The target is the polymer-forming cytoskeletal protein from Bacillota.

Target sequence: MEEKRGNRQIQTVIGKETSFQGTISSTENIQIDGKQEGEITTKGTIIISETGEGQGTVHADNLFIAGALQGEAKITRKLEIFATGKFQGEAEMAIFIVEEGAGFHGTCQQNKK

Starting nanobody, numbered sequentially: QVQLVETGGGLVQPGGSLRLSCTASGFTDDIYRDHWVRQAPGKGLEWLSSIMYVVGVKSYADSVKGRFTISRDNAKNTLYLQMNSLQPDDTAVYFCARTTFGSRSHDFDYWGQGTQVTVSS

Folding the sequences together gives this model.
Amino acid sequence: MEEKRGNRQIQTVIGKETSFQGTISSTENIQIDGKQEGEITTKGTIIISETGEGQGTVHADNLFIAGALQGEAKITRKLEIFATGKFQGEAEMAIFIVEEGAGFHGTCQQNKK
Amino acid sequence: QVQLVETGGGLVQPGGSLRLSCTASGFTDDIYRDHWVRQAPGKGLEWLSSIMYVVGVKSYADSVKGRFTISRDNAKNTLYLQMNSLQPDDTAVYFCARTTFGSRSHDFDYWGQGTQVTVSS
């Protein structure tokens, strides 16, 4: 008996010393260790590490923020801001988790669709 | 098949130390949260600590903060729990668990079999 499993892997990494300006479109996971400005859209998960800085719009299934994000986050499932993380702007999500010490400035809307 | 296997349990005297290991195999997701959870005799599950891969963010229950340290060796796909200043109340079966985010999963999606830690004179 075998189960088929959908899984995703990191296919895009913006490295710690990299500054990228533009649009990223993917179906897989994305790791931001450096600077990203523009729009990121994926069906997977985005993780912004402690060194990561994002500015612009993010569409994802899940978003984890240990660094910084400024702009809009349109998340279909989970948005989590770790203790080191900071978010400023507008956010939409189904599940919102803000760890003690995290920064959030702006507005949010919890969706169930 | 995915698997989590704990090792490193055993008998230790009060004040002693142990390091538990949890080796993962068969997983393909590369964003996940690993956990240590214990169950003392006659009690329920108690969450102890978690670590988020790839970013390494750690969290601890108040009951173990300062005494226990969670870490990973990513090359070996192995999770560790360093336990210092052990006391009899730390006697329990210790489990590792992994939550993945590639599906609509709940907390503690996958579990190991557990390893026994006994703190006794």

Every structure and every verdict on binding here comes from computation, not experiment.

## Candidate 1

The binder's T28 hydrogen-bonds to target N7 and Q9, while its G102 and Y110 only graze the target. What do T28V, G102D and Y110W do?

The candidate is predicted to bind far more weakly. Lacking a hydroxyl, V28 merely rests against target N7, and binder D29 loses its bond to target R8. These lost hydrogen bonds may contribute, though no mutation is isolated.

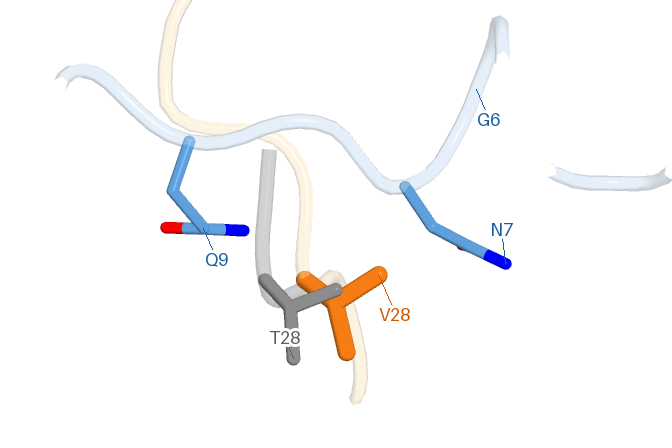
T28V beside target G6, N7 and Q9, with the old side chain gray, the new one orange and target residues blue. Only one of the repeated predictions is pictured each time, with dashes for its possible hydrogen bonds; some don't hold up in repeat predictions, and the text doesn't count them.

## Candidate 2

Binder M52 lies against a hydrophobic patch of target I47, F64 and F82, while binder R104 brushes target D61 and R77. How do M52I and R104D fare?

The modelled interface deteriorates sharply. Of the patch, I52 reaches only F82, and D104 sits near target E2. Poorer coverage and charge repulsion are both plausible causes.

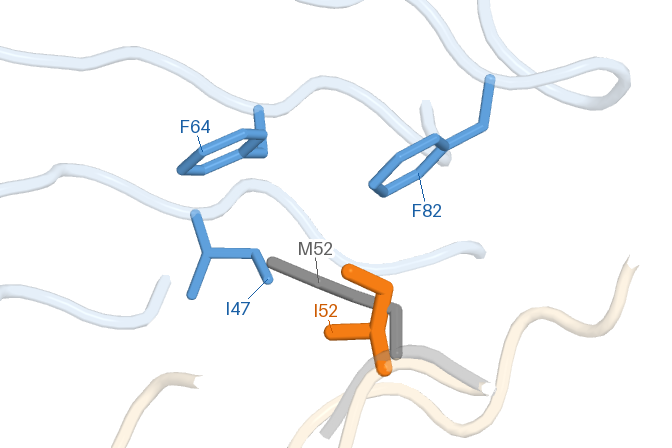
M52I with target I47, F64 and F82.

## Candidate 3

Binder D29 hydrogen-bonds to the backbone of target R8, and binder M52 covers the hydrophobic patch. What follows from D29A and M52E?

The predicted effect is strongly negative, and the binder cannot be placed reliably. Alanine cannot make a side-chain hydrogen bond, and burying glutamate among nonpolar residues is probably costly.

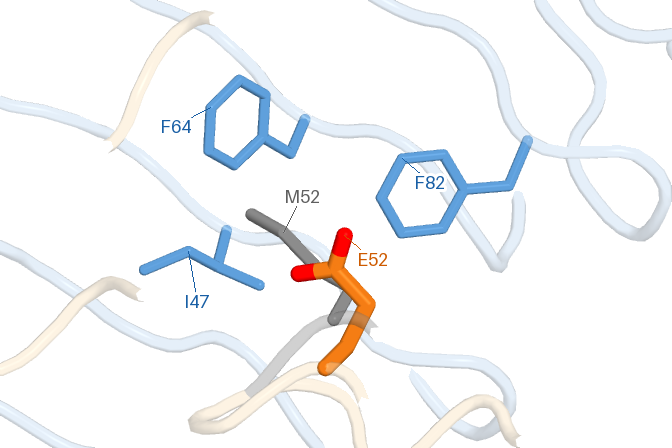
M52E with target I47, F64 and F82.

## Candidate 4

Binder T28 bonds to target N7 and Q9; binder I31 touches target I10, N29, T45 and I47; binder V55 touches target I47, S49 and F82. What about T28S, I31S and V55Q?

This candidate is far inferior by the score. Its position is too uncertain to read contacts from, but turning two hydrophobic side chains polar likely undermines the packing around target I47.

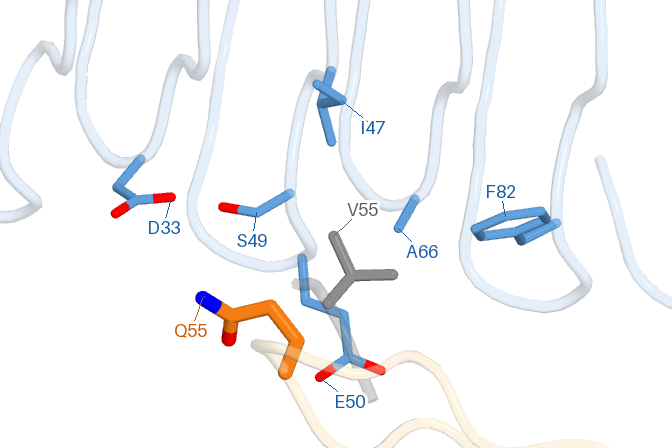
V55Q with target I47, S49, A66 and F82.

## Candidate 5

Binder D30 hydrogen-bonds to target N29 and the I10 backbone, while binder M52 and V57 both meet target F82. How does the interface respond to D30Q, M52P and V57R?

It deteriorates greatly in the model, leaving no dependable arrangement. Proline may distort CDR2, arginine brings charge to a nonpolar contact, and glutamine may be too long for aspartate's bonds.

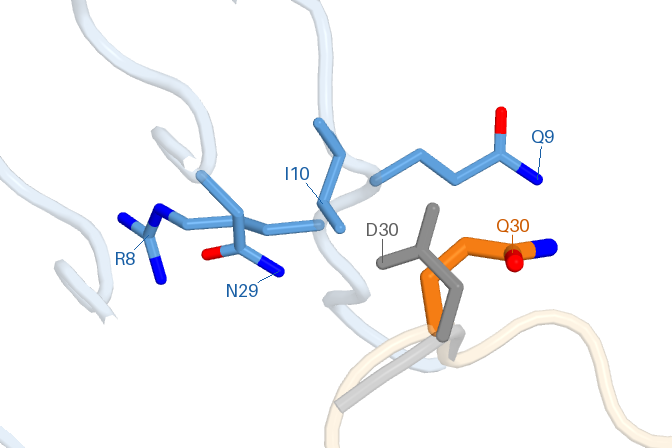
D30Q, laid onto the earlier design's pose, with target R8, Q9, I10 and N29.

## Candidate 6

Binder R33 forms a salt bridge with target E80, and binder V54 contacts target Q31 and I47. What comes of R33D and V54R?

Much weaker binding is predicted, with no trustworthy geometry. Aspartate could repel target E80, and a long, charged arginine may fit poorly in valine's place.

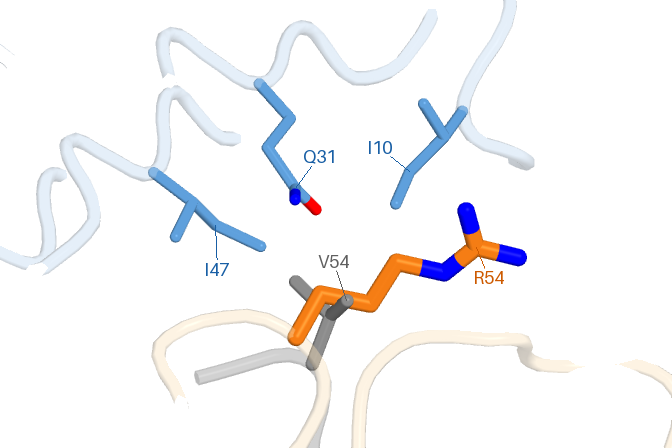
V54R with target I10, Q31 and I47.

## Candidate 7

Binder I31 and V55 both lean on target I47. What happens when I31A shrinks one and V55I enlarges the other?

The predicted effect is heavily negative, and the docking is uncertain. Alanine probably gives up much of I31's broad contact, although V55I may share the blame. The starting nanobody remains the best design so far.

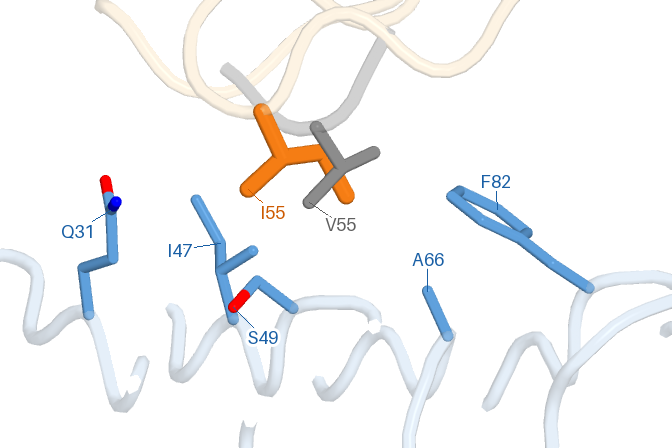
V55I with target Q31, I47, S49, A66 and F82.

## Candidate 8

Binder M52 spans the hydrophobic patch, and binder F101 meets it at target F64. How do M52F and F101P compare with the start?

The candidate is predicted to bind more tightly, and both mutations are carried forward. The binder shifts: F52 contacts target F64 and F82, P101 still meets target F64, and CDR1 gains hydrogen bonds to target N29 and R8, though CDR2 lets go of target Q31 and S49. An aromatic ring may suit the two phenylalanines, and proline may stiffen CDR3, but the credit cannot be divided.

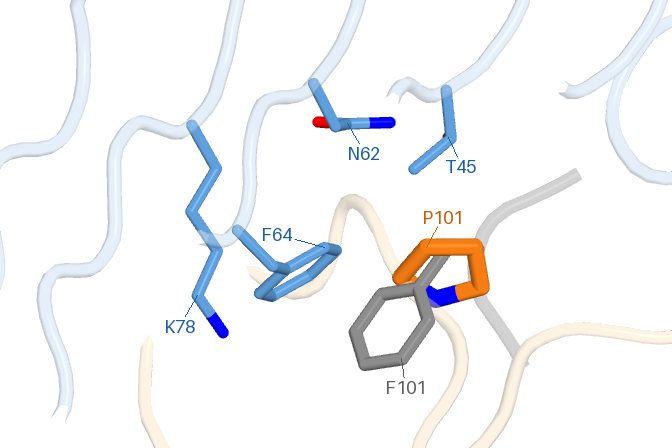
F101P with target T45, N62, F64 and K78.

## Candidate 9

In the best design so far, T28 bonds to target N7 and Q9, and the binder's P101 rests on target F64. What do T28S and P101W bring?

The result is far inferior by the score. W101 contacts target G6 and N62 instead of F64, and CDR1 loses hydrogen bonds to target R8, Q9 and N29. The bulky tryptophan may be disturbing that network.

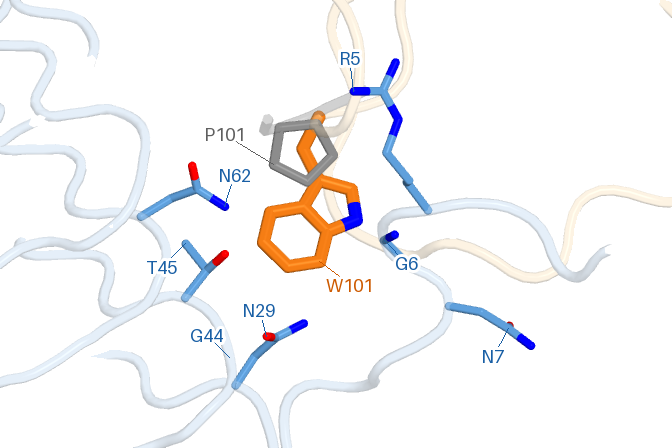
P101W with target G6, N7, N29, T45 and N62.

## Candidate 10

Binder D30 now bonds to target R8, I10 and N29, while binder S103 skims target K78 and I95. What is the effect of D30L and S103K?

The predicted effect is severely negative, with no reliable placement. Leucine cannot supply aspartate's side-chain hydrogen bonds, and lysine may be repelled by target K78.

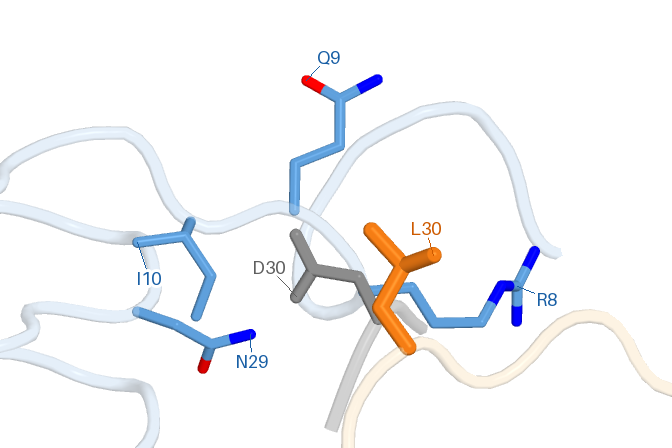
D30L with target R8, Q9, I10 and N29.

## Candidate 11

Binder T28 both bonds to and nestles against target N7, and binder G102 lightly touches target N62, R77 and I95. Where do T28S and G102N lead?

The candidate is predicted to bind more weakly. S28 keeps the hydrogen bonds but loses threonine's packing. N102 bonds to the backbone of target R5, while binder P101 leaves target F64. The lost packing seems to outweigh the polar gains.

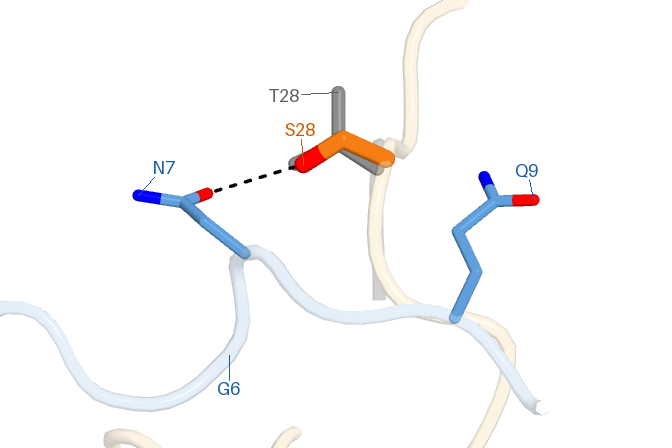
T28S with target G6, N7 and Q9.

## Candidate 12

Binder G102 and S103 make only glancing contacts. How do G102S and S103A perform?

The modelled interface deteriorates. S102 meets target R5, and the A103 backbone bonds to target R77, so the contacts do not explain the decline. Perhaps the loop needs glycine's flexibility.

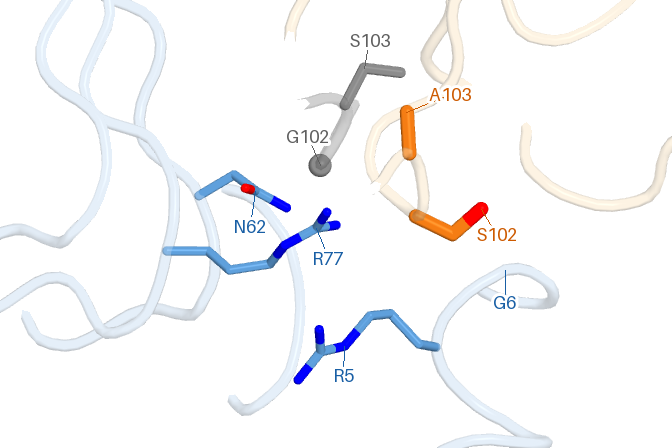
G102S and S103A with target R5, G6, N62 and R77.

## Candidate 13

Binder V55 touches target I47 and F82, binder V57 touches target F82, and binder T100 has no lasting partner. What do V55L, V57I and T100D do?

The candidate is superior by the score and becomes the best design so far. L55 additionally reaches target S49 and A66, I57 stays on target F82, and D100 just reaches target K78. Fuller hydrophobic packing is a likely reason, possibly helped by an acid near that lysine.

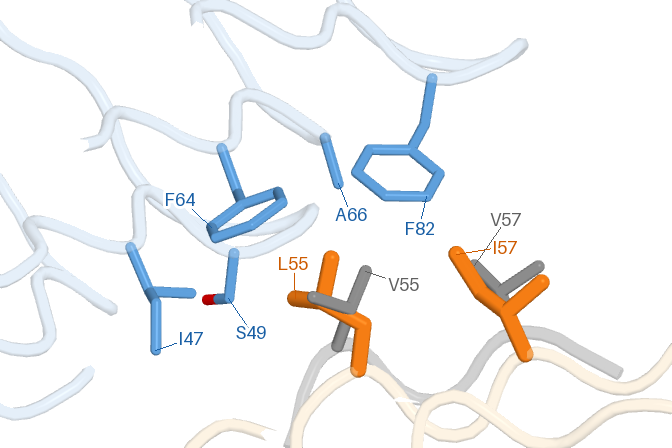
V55L and V57I with target I47, S49, F64, A66 and F82.

## Candidate 14

Binder R33 pairs with target E80 but also lies near the positive target K78, and binder R104 rests on target I95. What results from R33F and R104A?

The modelled interface improves, and both mutations are kept. F33 trades the salt bridge for contact with target F64 and F82, while A104 hardly reaches target I95. Added aromatic packing and relief from repulsion plausibly outweigh the lost bridge, though R104A may contribute.

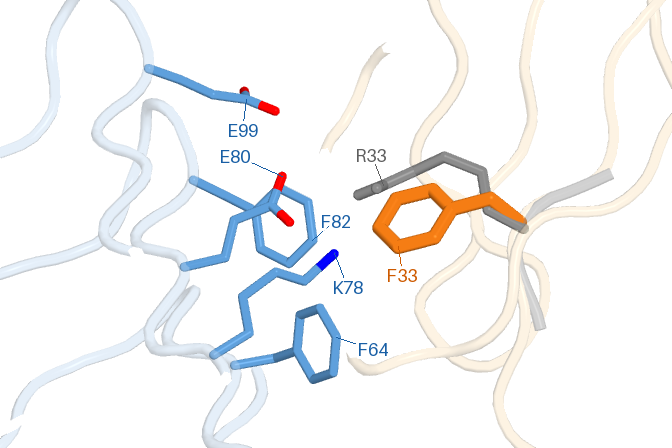
R33F with target F64, K78, E80 and F82.

## Candidate 15

Binder Y53 and F108 have no persistent target contact, and the binder's S103 backbone now bonds to target K78. What do Y53V, S103A and F108Y change?

Predicted binding is about the same, so none is kept. A103 preserves the bond, which needs no hydroxyl. Binder D100 gains a salt bridge to target R77 and binder D29 loses contact with target R8, with no evident net benefit.

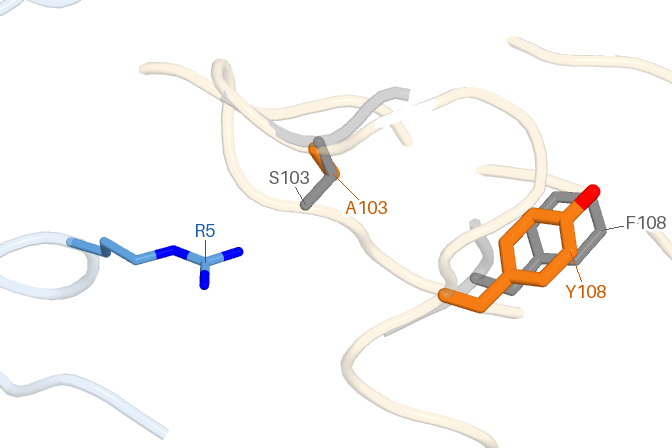
S103A and F108Y with target R5.

## Candidate 16

Binder D29 engages target G6, R8 and N29, while binder F33 and L55 cover the hydrophobic patch. How do D29G, F33A and L55V fare?

The candidate is predicted to bind much more weakly. G29 keeps only a backbone bond to target G6, A33 has no stable contact, and V55 reaches only target F82. Binder F52 also loses target F64. Smaller side chains probably leave both the polar and hydrophobic regions underfilled.

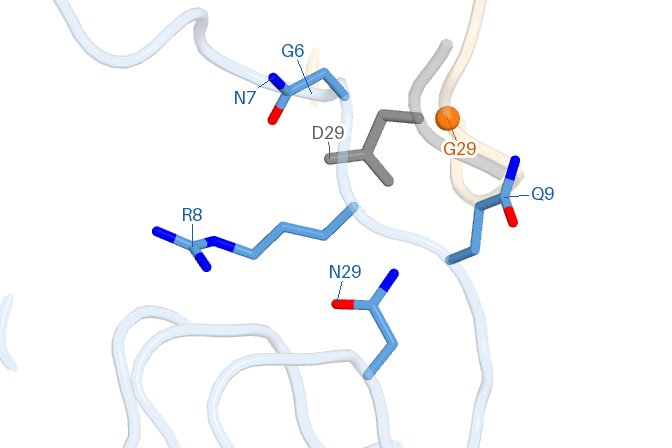
D29G with target G6, N7, R8, Q9 and N29.

## Candidate 17

Binder Y53 lacks a regular partner, and binder S103 bonds to target K78 through its backbone. What do Y53V and S103A do without F108Y?

The predicted effect is neutral, and the best design so far stands. Contacts change as in candidate 15, suggesting that F108Y matters little.

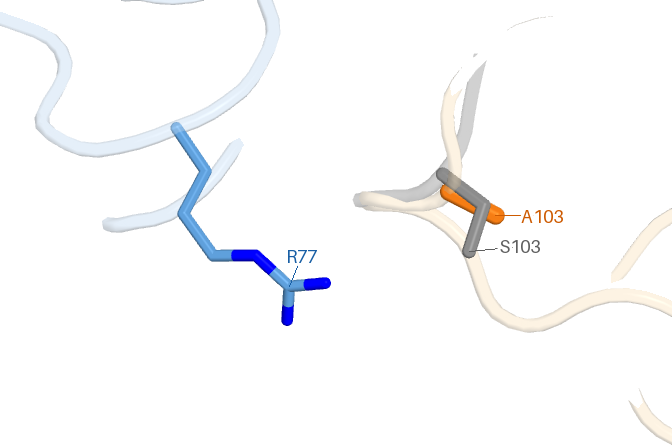
S103A with target R77.

## Candidate 18

Binder T99 makes no sustained contact, while binder S103 has its backbone bond to target K78. What about T99S with S103A?

The candidate is roughly level by the score and is not adopted. The backbone bond survives, and binder D100 again pairs with target R77. This repeated tolerance of S103A points to G102S as the liability in candidate 12, although that background differs.

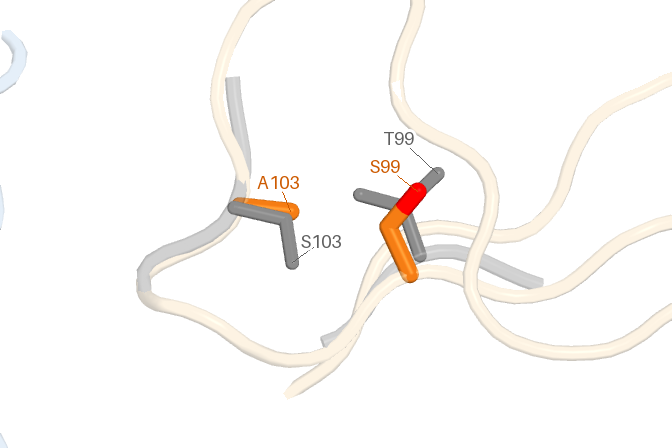
S103A and T99S, with no target residue close enough to be drawn.

## What the predictions favor

The best design overall is candidate 14, which carries R33F, M52F, V55L, V57I, T100D, F101P and R104A. It is predicted to bind far more tightly than the start, and its interface is modelled with confidence.

Final sequence: QVQLVETGGGLVQPGGSLRLSCTASGFTDDIYFDHWVRQAPGKGLEWLSSIFYVLGIKSYADSVKGRFTISRDNAKNTLYLQMNSLQPDDTAVYFCARTDPGSASHDFDYWGQGTQVTVSS

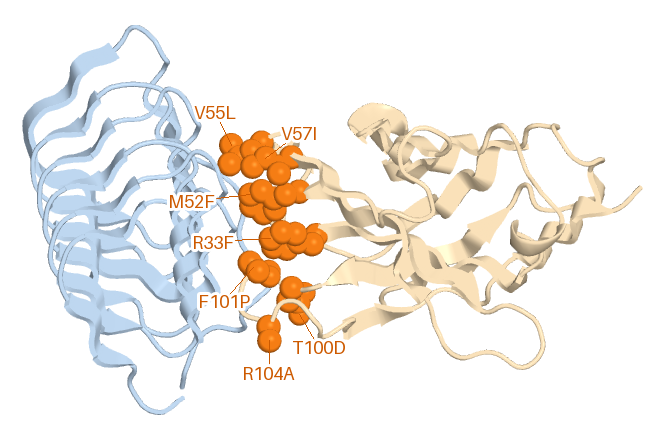
The final complex, with the target pale blue, the binder pale orange and side chains that differ from the start as orange spheres.

The predictions favor generous nonpolar cover over target I47, F64 and F82: aromatic rings at binder positions 33 and 52, surrounded by aliphatic I31, V54, L55 and I57. They also favor the binder's short, polar T28, D29 and D30, which hydrogen-bond to the target's G6 to I10 loop and N29. In CDR3, compact P101 and flexible G102 appear suitable, while position 103 bonds through its backbone and accepts serine or alanine.

Because the mutations come in groups, the cautions are inferences. Avoid shrinking the binder's residues over the hydrophobic patch or making them polar or charged, replacing its hydrogen-bonding side chains at 28 to 30, and introducing tryptophan at 101 or a side chain at 102.